The target is the FDX-ACB domain of the phenylalanine--tRNA ligase beta subunit from Mesoplasma florum.

Target sequence: SKFQKSTRDISFELSNDVNFDTIVKAMLKDLNYLTNYKVIDKYSDEQMDKENISSLTVKLSFNSLDHQLTEKEINDDFEKILNNLKELKVKVR

Starting antibody Fv, with heavy chain (HC) and light chain (LC) each numbered sequentially: VH: QVQLVQSGAEVKKPGASVKVSCKAFGYTFTSHLVHWVRQAPGQGLEWVGWINPKNGVANYAQKFQGRVTMTRDTSISTAYMELSRLRSDDTAVYYCARLLDYYTPDLIWGQGTMVTVSS VL: DIQMTQSPSSVSASVGDRVTIACRASESIFKFLNWYQQRPGKAPQLLIYAANNLASGVPSRFSGSGSGTDFTLTINSLQPEDFATYYCQQNLNPPFTFGGGTKLEIK

The two are predicted to dock like this:
């Protein structure tokens, strides 16, 4: 793309019993401008291990082939992601 | 029946380009990423990149950045991979696939397209 | 990039044997790990996704285990059709790298 990409980071806690692939799939379903994602951090400590949870941070990239994205366009996609996580009862940080 | 059907075998000289097509049947083409994977004779599998058919944006493995272009035509449910400045070590079977990713639980591979690069 | 290391590179076994194939990721990939079977001249076929889930139609003699960096594919009671090459692949972050493969040969 010849337009500038935009990025957003999102962090959330998940039960280790939940299949992360399923959560990521639901979170990113049918977004208009998402072009890439990258898991950039996974955090767990002794207390979180005892509680059977992990924290995941994902960098989301947004772009378009035909125009520079507006903040509204990016935010609309990002709100879909947040709503999808909320519906799955994922704790967003 | 869900299926990916690829274009036929190609023989190219070093320095040329090749464009492989991958036509999707039996599912909503724009709802699933299309991956490209290659395998040189007697060697392992190598991920080349993906394209999101909904927005047309692709991501490539660093090894191929600058030489590969992935596109699609949603009107005919077809994805394309073009590889330029071919070298003999680009000789491989090229597969398109709908791999497990954030859009799909189902896996489907095309039948493969042999690309031979020789002088 | 996330490196995927498979071992052994080849194994020779008899029908009825139990075989274990290992796959190690260079960093945690949680359970974002697929296993494929590839017969000569064919496209790879999915055996296991998300580390331990059998793909549709895959016999129960196949199983997967592991999370984080260390993963295992186990084949109990090998059958003649199981002699093929097996690959792991991480699908956490692009590039979605494969292991080098394990060729399973008849003894």
């Amino acid at each position: 793309s010849k337009f500038q990409k935009s990025t957003r980071d999102i962090s959330f806690e998940l039960s280790n019993d939940v299949n992360f692939d399923t959560i990521v799939k639901a979170m990113l379903k049918d977004l208009n401008y998402l072009t890439n994602y990258k898991v950039i951090d996974k955090y767990s400590d002794e207390q979180m291990d005892k509680e059977n949870i992990s924290s995941l941070t994902v960098k989301l990239s947004f772009n378009s082939l035909d125009h520079q994205l507006t903040e509204k366009e990016i935010n609309d996609d990002f709100e879909k992601i947040l709503n999808n996580l909320k519906e799955l009862k994922v704790k967003v940080r | 029946q869900v299926q990916l059907v690829q274009s036929g075998a190609e023989v190219k000289k070093p320095g040329a380009s090749v464009k492989v097509s991958c036509k999707a049947f039996g599912y909503t083409f724009t709802s699933h990423l299309v991956h490209w994977v290659r395998q040189a004779p007697g060697q392992g599998l190598e991920w080349v990149g993906w394209i999101n058919p909904k927005n047309g944006v692709a991501n490539y493995a660093q090894k191929f950045q600058g030489r590969v272009t992935m596109t699609r035509d949603t009107s005919i449910s077809t994805a394309y991979m073009e590889l330029s400045r071919l070298r003999s070590d680009d000789t491989a079977v090229y597969y398109c696939a709908r791999l497990l990713d954030y859009y799909t639980p189902d896996l489907i591979w095309g039948q493969g397209t042999m690309v031979t690069v020789s002088s | 990039d996330i490196q995927m290391t498979q071992s052994p590179s080849s194994v020779s076994a008899s029908v009825g044997d139990r075989v274990t194939i290992a796959c190690r990721a260079s960093e945690s990939i949680f359970k974002f790990l697929n296993w494929y079977q590839q017969r000569p001249g064919k496209a790879p076929q999915l055996l296991i996704y998300a580390a331990n889930n059998l793909a549709s139609g895959v016999p129960s003699r196949f199983s997967g285990s592991g999370s984080g960096t260390d993963f295992t594919l186990t084949i109990n009671s090998l059958q003649p059709e199981d002699f093929a090459t097996y690959y792991c692949q991480q699908n956490l972050n692009p590039p979605f790298t494969f292991g080098g493969g394990t060729k399973l040969e008849i003894k």

All structures and binding outcomes described here are computed predictions, not measurements.

## Design 1: LC 92

Following LC Leu92Phe, how does the binder compare with the incumbent, initially the starting antibody?

Result: It is predicted to bind worse. In CDR-L3, LC Leu92 rests against target Val39 while its backbone hydrogen-bonds to target Tyr37. The variant cannot be placed reliably, so a poor fit of the larger ring is only an inference. Leucine stays.

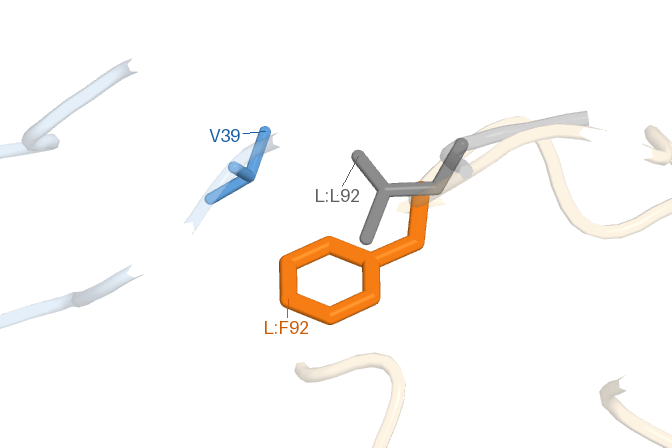
LC Leu92Phe with target Val39, showing the old side chain in gray, the new one in orange and the target in blue. Dashes in these pictures mark polar contacts in a single prediction; a bond that most other predictions lack is treated as absent in the text.

## Design 2: HC 50, LC 93 and 94

How is the thermodynamic favourability of binding affected by HC Trp50Leu + LC Asn93Leu + LC Pro94Phe?

Result: It is predicted to fall sharply. HC Trp50 in CDR-H2 lies against target Tyr37. In CDR-L3, LC Asn93 contacts target Lys38 and Val39 and hydrogen-bonds to the latter's backbone, while LC Pro94 grazes target Asn36 and Tyr37. No dependable complex emerges, and no single mutation can be blamed. All are dropped.

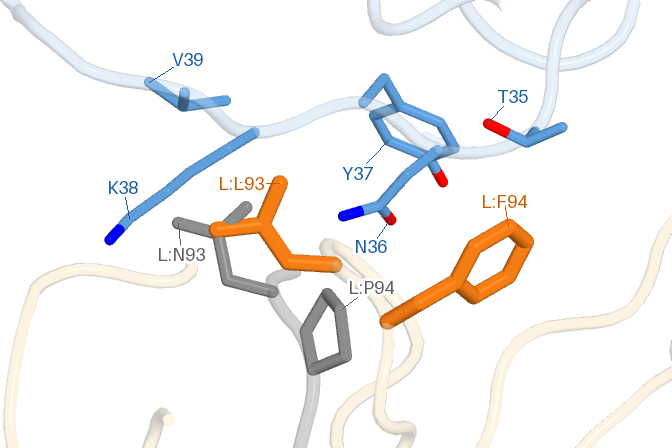
LC Asn93Leu + LC Pro94Phe with target Thr35 through Val39.

## Design 3: HC 55

Does HC Asn55Tyr reduce the binder's affinity for the target?

Result: Yes, it greatly reduces predicted affinity. HC Asn55 in CDR-H2 hydrogen-bonds to the backbone of target Leu34. A compact amide suits exposed backbone, and tyrosine probably cannot reproduce that geometry, though the variant's placement is uncertain. Asparagine is retained.

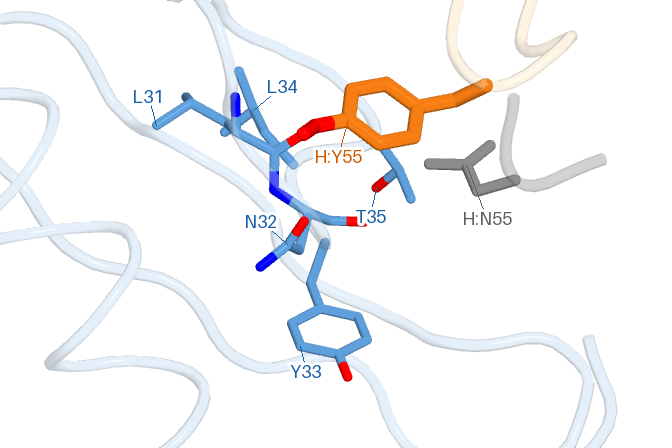
HC Asn55Tyr with target Leu31 through Thr35.

## Design 4: HC 50

Does the HC Trp50Pro variant bind the target more tightly than the incumbent?

Result: No; modelled binding is much weaker, with no well-defined binding mode. Proline removes the broad ring that meets target Tyr37 and may also distort the antibody's backbone. The incumbent stands.

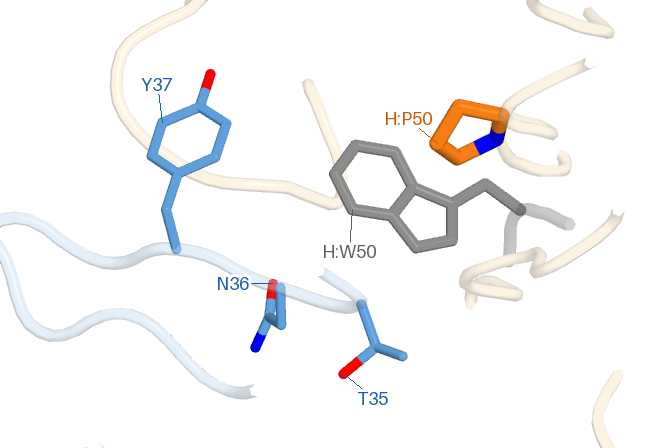
HC Trp50Pro with target Thr35, Asn36 and Tyr37.

## Design 5: LC 30

How does LC Phe30Tyr affect this binder compared with the incumbent?

Result: It is predicted to outperform the incumbent by a wide margin. In CDR-L1, phenylalanine contacts target Lys42 and Leu56, whereas tyrosine keeps only the lysine. Elsewhere, new packing joins HC His32 to target Lys25, HC Trp50 to target Leu28, and LC Tyr49 to target Val18.

A ring with a polar tip may suit the lysine's surroundings, but the local contacts do not explain the gain, which could reflect better seating across the interface. This design becomes the incumbent.

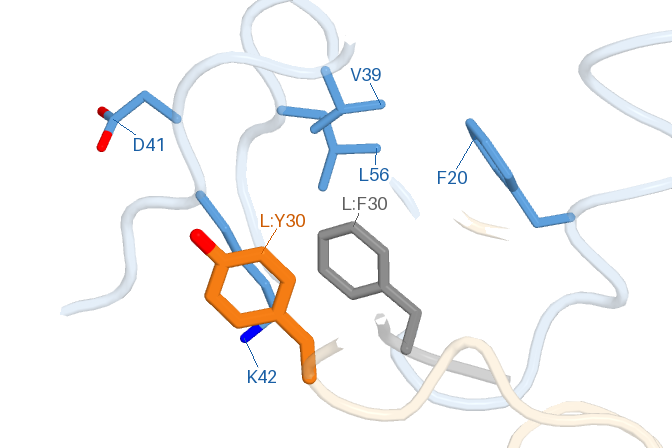
LC Phe30Tyr with target Phe20, Val39, Asp41, Lys42 and Leu56.

## Design 6: LC 92

Following LC Leu92Asn, how does binding compare with the incumbent's?

Result: It is predicted to be far worse. Asparagine still touches target Val39, but a hydrogen bond to that residue's backbone replaces the one to target Tyr37. New contacts include a salt bridge from LC Glu27 to target Lys38. However, HC Lys54 leaves target Leu31, and HC Asn55 and Asn59 lose hydrogen bonds to target Leu34 and Asn36, respectively. The light chain's gains seem to come at the heavy chain's expense, and the mutation is discarded.

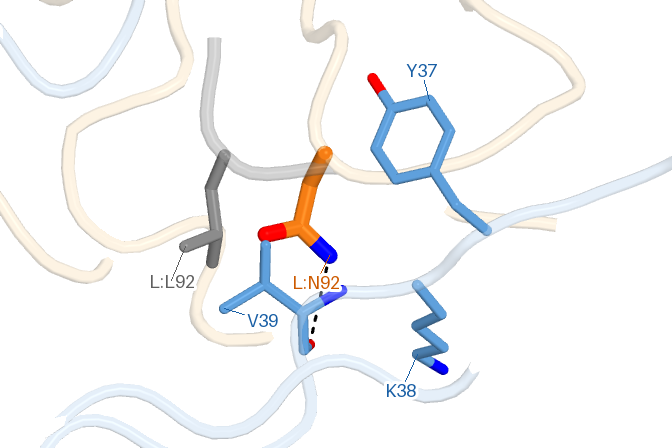
LC Leu92Asn with target Tyr37, Lys38 and Val39.

## Design 7: HC 50

How is the thermodynamic favourability of binding affected by HC Trp50His?

Result: It goes down steeply in the prediction. HC Trp50 now spans target Leu28 and Tyr37, and the histidine variant has no trustworthy placement. Although aromatic, histidine is smaller and more polar, suggesting that this patch needs a large hydrophobic face. Tryptophan stays.

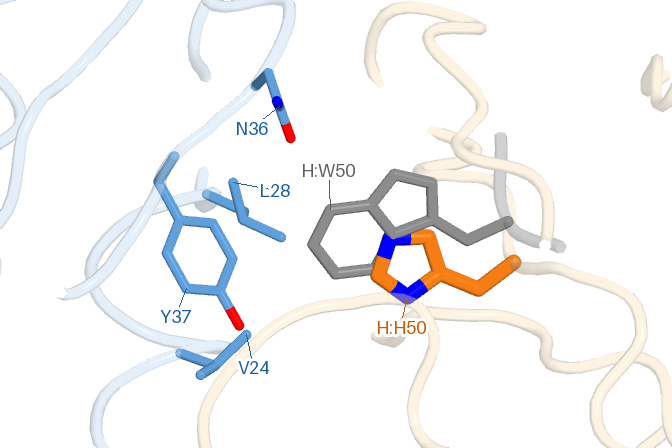
HC Trp50His with target Val24, Leu28, Asn36 and Tyr37.

## Design 8: LC 49, 93 and 96

Does LC Tyr49Gln + LC Asn93Tyr + LC Phe96Tyr reduce affinity for the target?

Result: Yes, computed affinity drops substantially. Framework residue LC Tyr49 lies against target Val18 and Asn19, LC Asn93 bonds to the backbone of target Val39, and LC Phe96 in CDR-L3 meets target Tyr37. The new complex is too uncertain to show which disturbance matters. None of the mutations is kept.

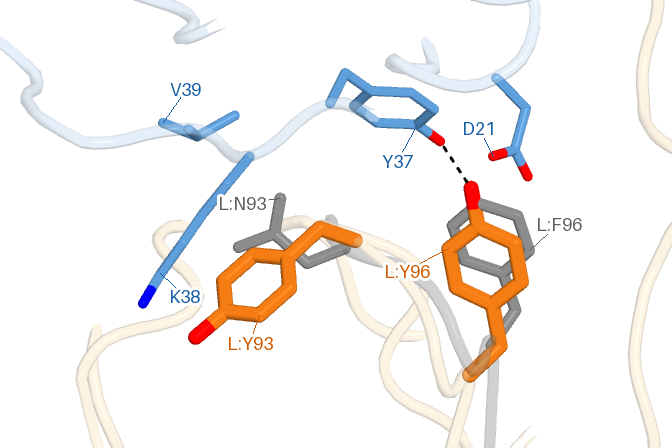
LC Asn93Tyr + LC Phe96Tyr with target Asp21, Tyr37, Lys38 and Val39.

## Design 9: LC 93

Does the LC Asn93Thr variant bind more tightly than the incumbent?

Result: No; binding is expected to be much weaker. Threonine is polar but shorter and branched, so in this setting it may not reproduce asparagine's fit against target Lys38 and the Val39 backbone. No reliable structure is available to check this. The incumbent is unchanged.

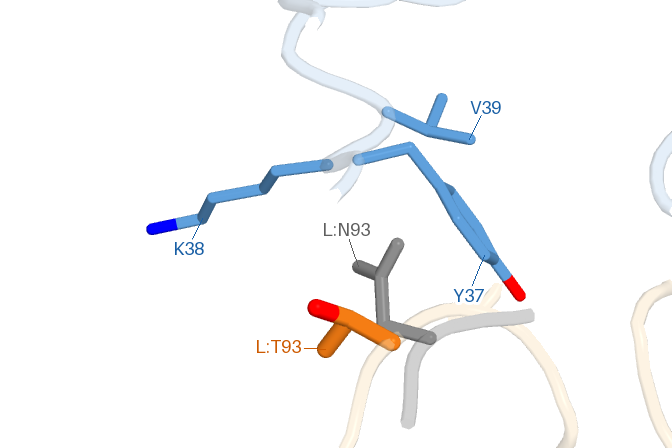
LC Asn93Thr with target Tyr37, Lys38 and Val39.

## Design 10: HC 33, 59 and 102

How does HC Leu33Asn + HC Asn59Ser + HC Tyr102His fare against the incumbent?

Result: It is predicted to underperform badly. HC Leu33 in CDR-H1 contacts target Leu28, and HC Asn59 in CDR-H2 hydrogen-bonds to target Asn36 and the Thr35 backbone. HC Tyr102 in CDR-H3 only skims the region around target Lys25. Losing hydrophobic packing or hydrogen-bonding reach could each hurt, but the variant's position is unresolved. The set is dropped.

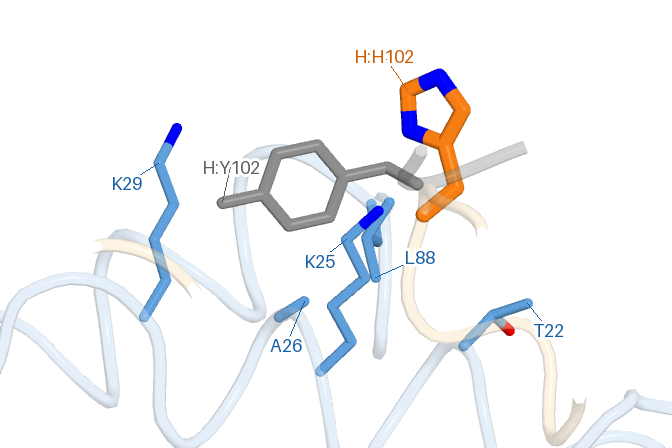
HC Tyr102His, with the variant overlaid on the earlier design's pose, beside target Thr22, Lys25, Ala26 and Lys29.

## Design 11: HC 101, LC 32 and 96

Following HC Asp101Glu + LC Phe32Asn + LC Phe96Tyr, how does the binder compare with the incumbent?

Result: It binds far worse in the model and finds no convincing orientation. HC Asp101 in CDR-H3 has only marginal contact with target Lys25. LC Phe32 in CDR-L1 covers target Phe20 and Leu56, and LC Phe96 meets target Tyr37. Adding polarity at these packing sites is a plausible cost, although the effects cannot be separated. The incumbent remains.

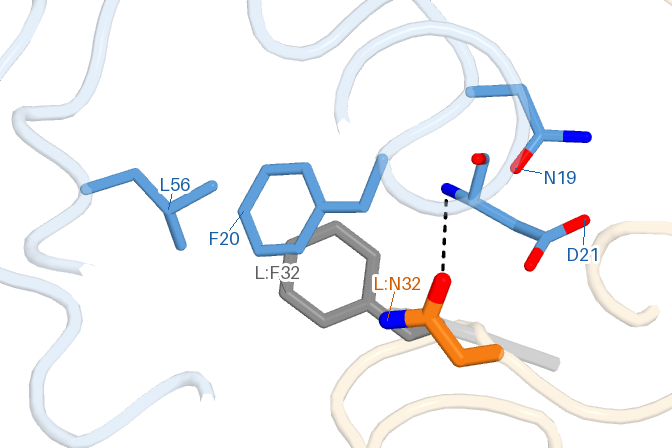
LC Phe32Asn with target Asn19, Phe20, Asp21 and Leu56.

## Design 12: HC 32 and 55, LC 93

How is the favourability of binding affected by HC His32Gln + HC Asn55Gly + LC Asn93Thr?

Result: It is computed to fall a long way. HC Gln32 in CDR-H1 keeps contact with target Lys25 and adds a hydrogen bond to it. HC Gly55 gives up the bond to target Leu34, and LC Thr93 bonds to the target backbone at Tyr37 instead of Val39. LC Glu27 gains a salt bridge with target Lys38, while LC Lys31 loses one with target Asp17. The new polar contacts apparently fail to compensate, and nothing is carried forward.

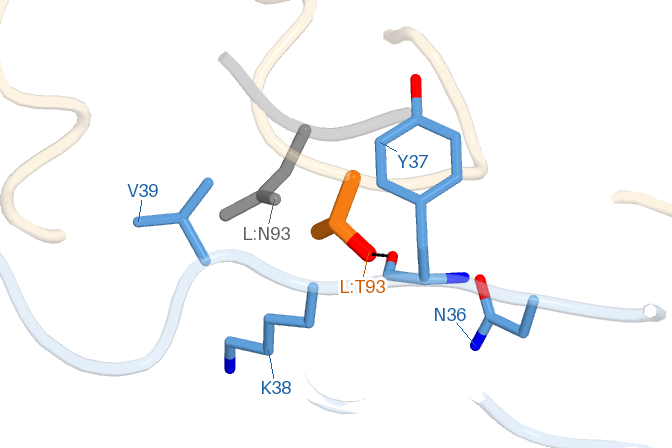
LC Asn93Thr with target Asn36 through Val39.

## Design 13: LC 92

Does LC Leu92Gln reduce the binder's affinity?

Result: Yes, a large reduction is predicted. Glutamine preserves the contacts with target Tyr37 and Val39 and adds a hydrogen bond to target Lys42. Yet, as with asparagine here, HC Lys54 leaves target Leu31 and HC Asn59 loses its bond to target Asn36. Since phenylalanine also loses, both leucine's shape and its nonpolar character probably matter. Leucine is kept.

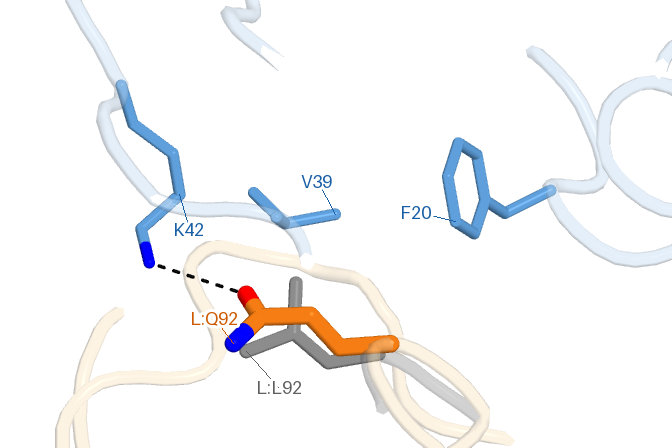
LC Leu92Gln with target Phe20, Val39 and Lys42.

## Design 14: HC 98, LC 49 and 53

Does the HC Arg98Met + LC Tyr49Arg + LC Asn53Tyr variant bind more tightly than the incumbent?

Result: No; predicted binding is far weaker. HC Met98 in CDR-H3 removes a positive charge near target Lys25 but makes no lasting contact. LC Arg49 loses tyrosine's packing against target Val18 and Asn19, and LC Tyr53 in CDR-L2 loses asparagine's hydrogen bond to target Asp17. The binder shifts, bringing LC Phe32 onto target Asp21 and Val24 but taking HC Trp50 off target Leu28. Any relief of repulsion seems outweighed, and the incumbent stands.

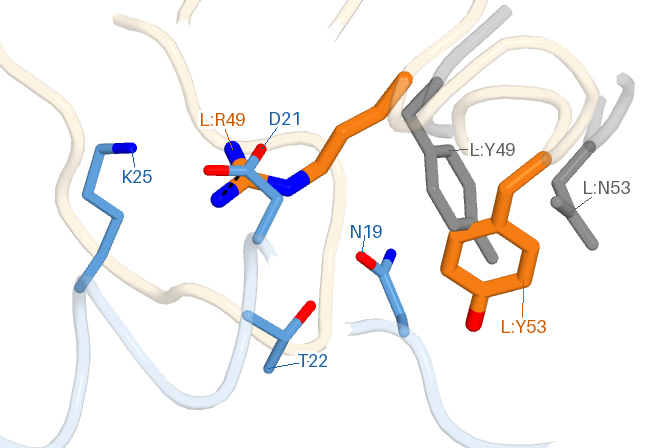
LC Tyr49Arg + LC Asn53Tyr, with the old binder overlaid on the new pose, beside target Asn19, Asp21, Thr22 and Lys25.

## Design 15: HC 99, LC 32 and 52

How does HC Leu99Tyr + LC Phe32Met + LC Asn52Tyr affect the binder?

Result: It is expected to fall far short of the incumbent. HC Tyr99 in CDR-H3 gains a hydrogen bond to target Asp21 but loses leucine's contact with target Lys25. LC Tyr52 in CDR-L2 bonds to target Asp17, which asparagine only brushes. LC Met32 holds target Phe20 but not Leu56, and LC Tyr49 leaves target Val18. Lost packing may cost more than the added hydrogen bonds return. The set is discarded.

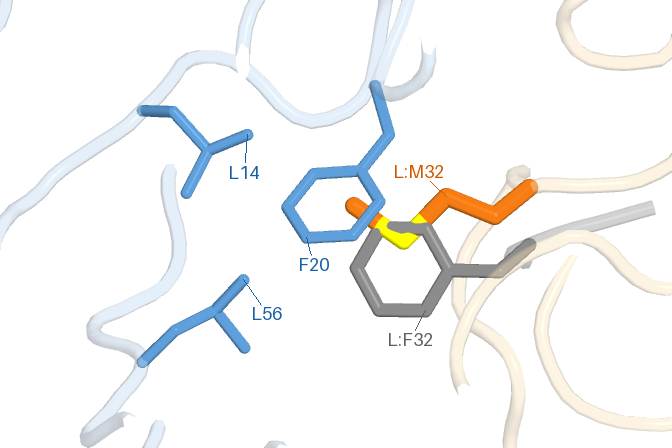
LC Phe32Met with target Leu14, Phe20 and Leu56.

## Design 16: LC 93

Following LC Asn93Val, how does binding compare with the incumbent's?

Result: It is modelled as much worse, with no secure placement. Valine's side chain cannot supply asparagine's hydrogen bond to the backbone of target Val39. Because polar threonine also loses on its own, shape probably matters too. The mutation is dropped.

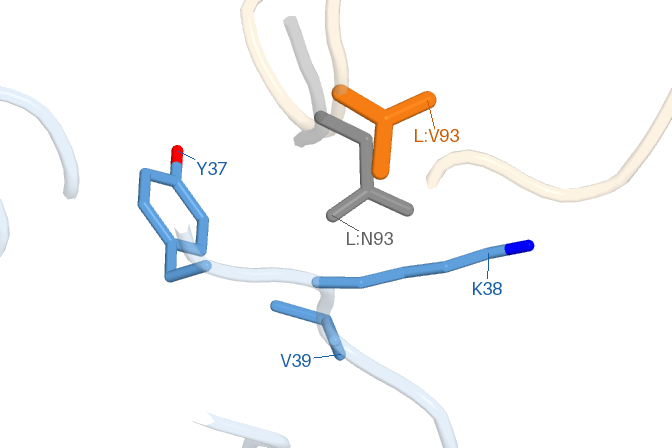
LC Asn93Val, with the variant overlaid on the earlier design's pose, beside target Tyr37, Lys38 and Val39.

## Design 17: HC 33 and 102, LC 93

How is the thermodynamic favourability of binding affected by HC Leu33Phe + HC Tyr102Pro + LC Asn93Thr?

Result: It is predicted to go up. HC Phe33 keeps target Leu28 and extends to Thr35. HC Pro102 settles against target Lys25, which tyrosine only grazes. LC Thr93 gives up target Lys38 but retains the packing and backbone hydrogen bond at Val39. The binder shifts: HC Trp50 bonds to target Asn36, HC Asn52 bonds to the backbone of target Leu34, and target Lys25 loses both its contact with HC His32 and its proximity to positively charged HC Arg98.

LC Asn93Thr loses alone, so its partners may accommodate or offset it, but no mutation can take individual credit. All are carried forward.

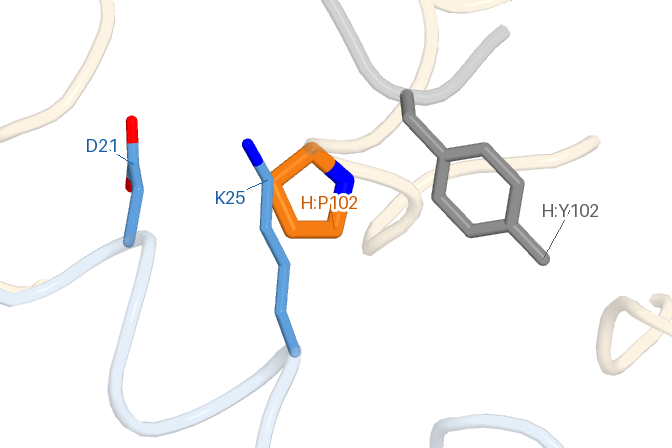
HC Tyr102Pro, with the old binder overlaid on the new pose, beside target Asp21 and Lys25.

## The overall best design

Design 17 is the best, carrying HC Leu33Phe + HC Tyr102Pro + LC Phe30Tyr + LC Asn93Thr. It has a confidently modelled interface and is predicted to bind far better than the starting antibody.

Final sequence: VH: QVQLVQSGAEVKKPGASVKVSCKAFGYTFTSHFVHWVRQAPGQGLEWVGWINPKNGVANYAQKFQGRVTMTRDTSISTAYMELSRLRSDDTAVYYCARLLDPYTPDLIWGQGTMVTVSS VL: DIQMTQSPSSVSASVGDRVTIACRASESIYKFLNWYQQRPGKAPQLLIYAANNLASGVPSRFSGSGSGTDFTLTINSLQPEDFATYYCQQNLTPPFTFGGGTKLEIK

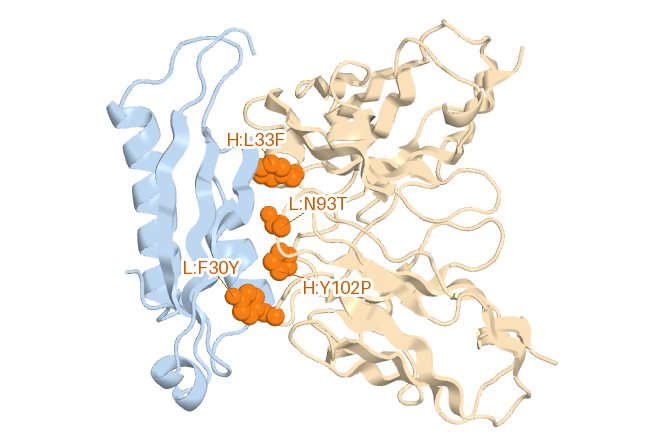
The whole final complex, with the target pale blue, the binder pale orange and side chains that differ from the start as orange spheres.

## What this target wants

The predictions favor aromatic packing on two patches. HC Phe33, HC Trp50 and LC Phe96 cover the area around target Leu28 and Tyr37, while LC Tyr30 and Phe32 cover that around target Phe20. Single mutations give the clearest support to tryptophan at HC 50, tyrosine at LC 30 and leucine at LC 92, beside target Val39.

They also favor compact polar side chains facing the target's backbone: HC Asn52 and Asn55 at target Leu34, and LC 93 at target Val39. Threonine at LC 93 succeeds only alongside HC Phe33 and Pro102 among these designs.

The predictions argue against shrinking HC Trp50, enlarging HC Asn55, making LC 92 polar or aromatic, and making LC 93 nonpolar. Designs that replace LC Phe32 or Phe96 also lose, though always with other mutations present. A new hydrogen bond or salt bridge appears to be a poor trade when it unsettles the rest of the interface.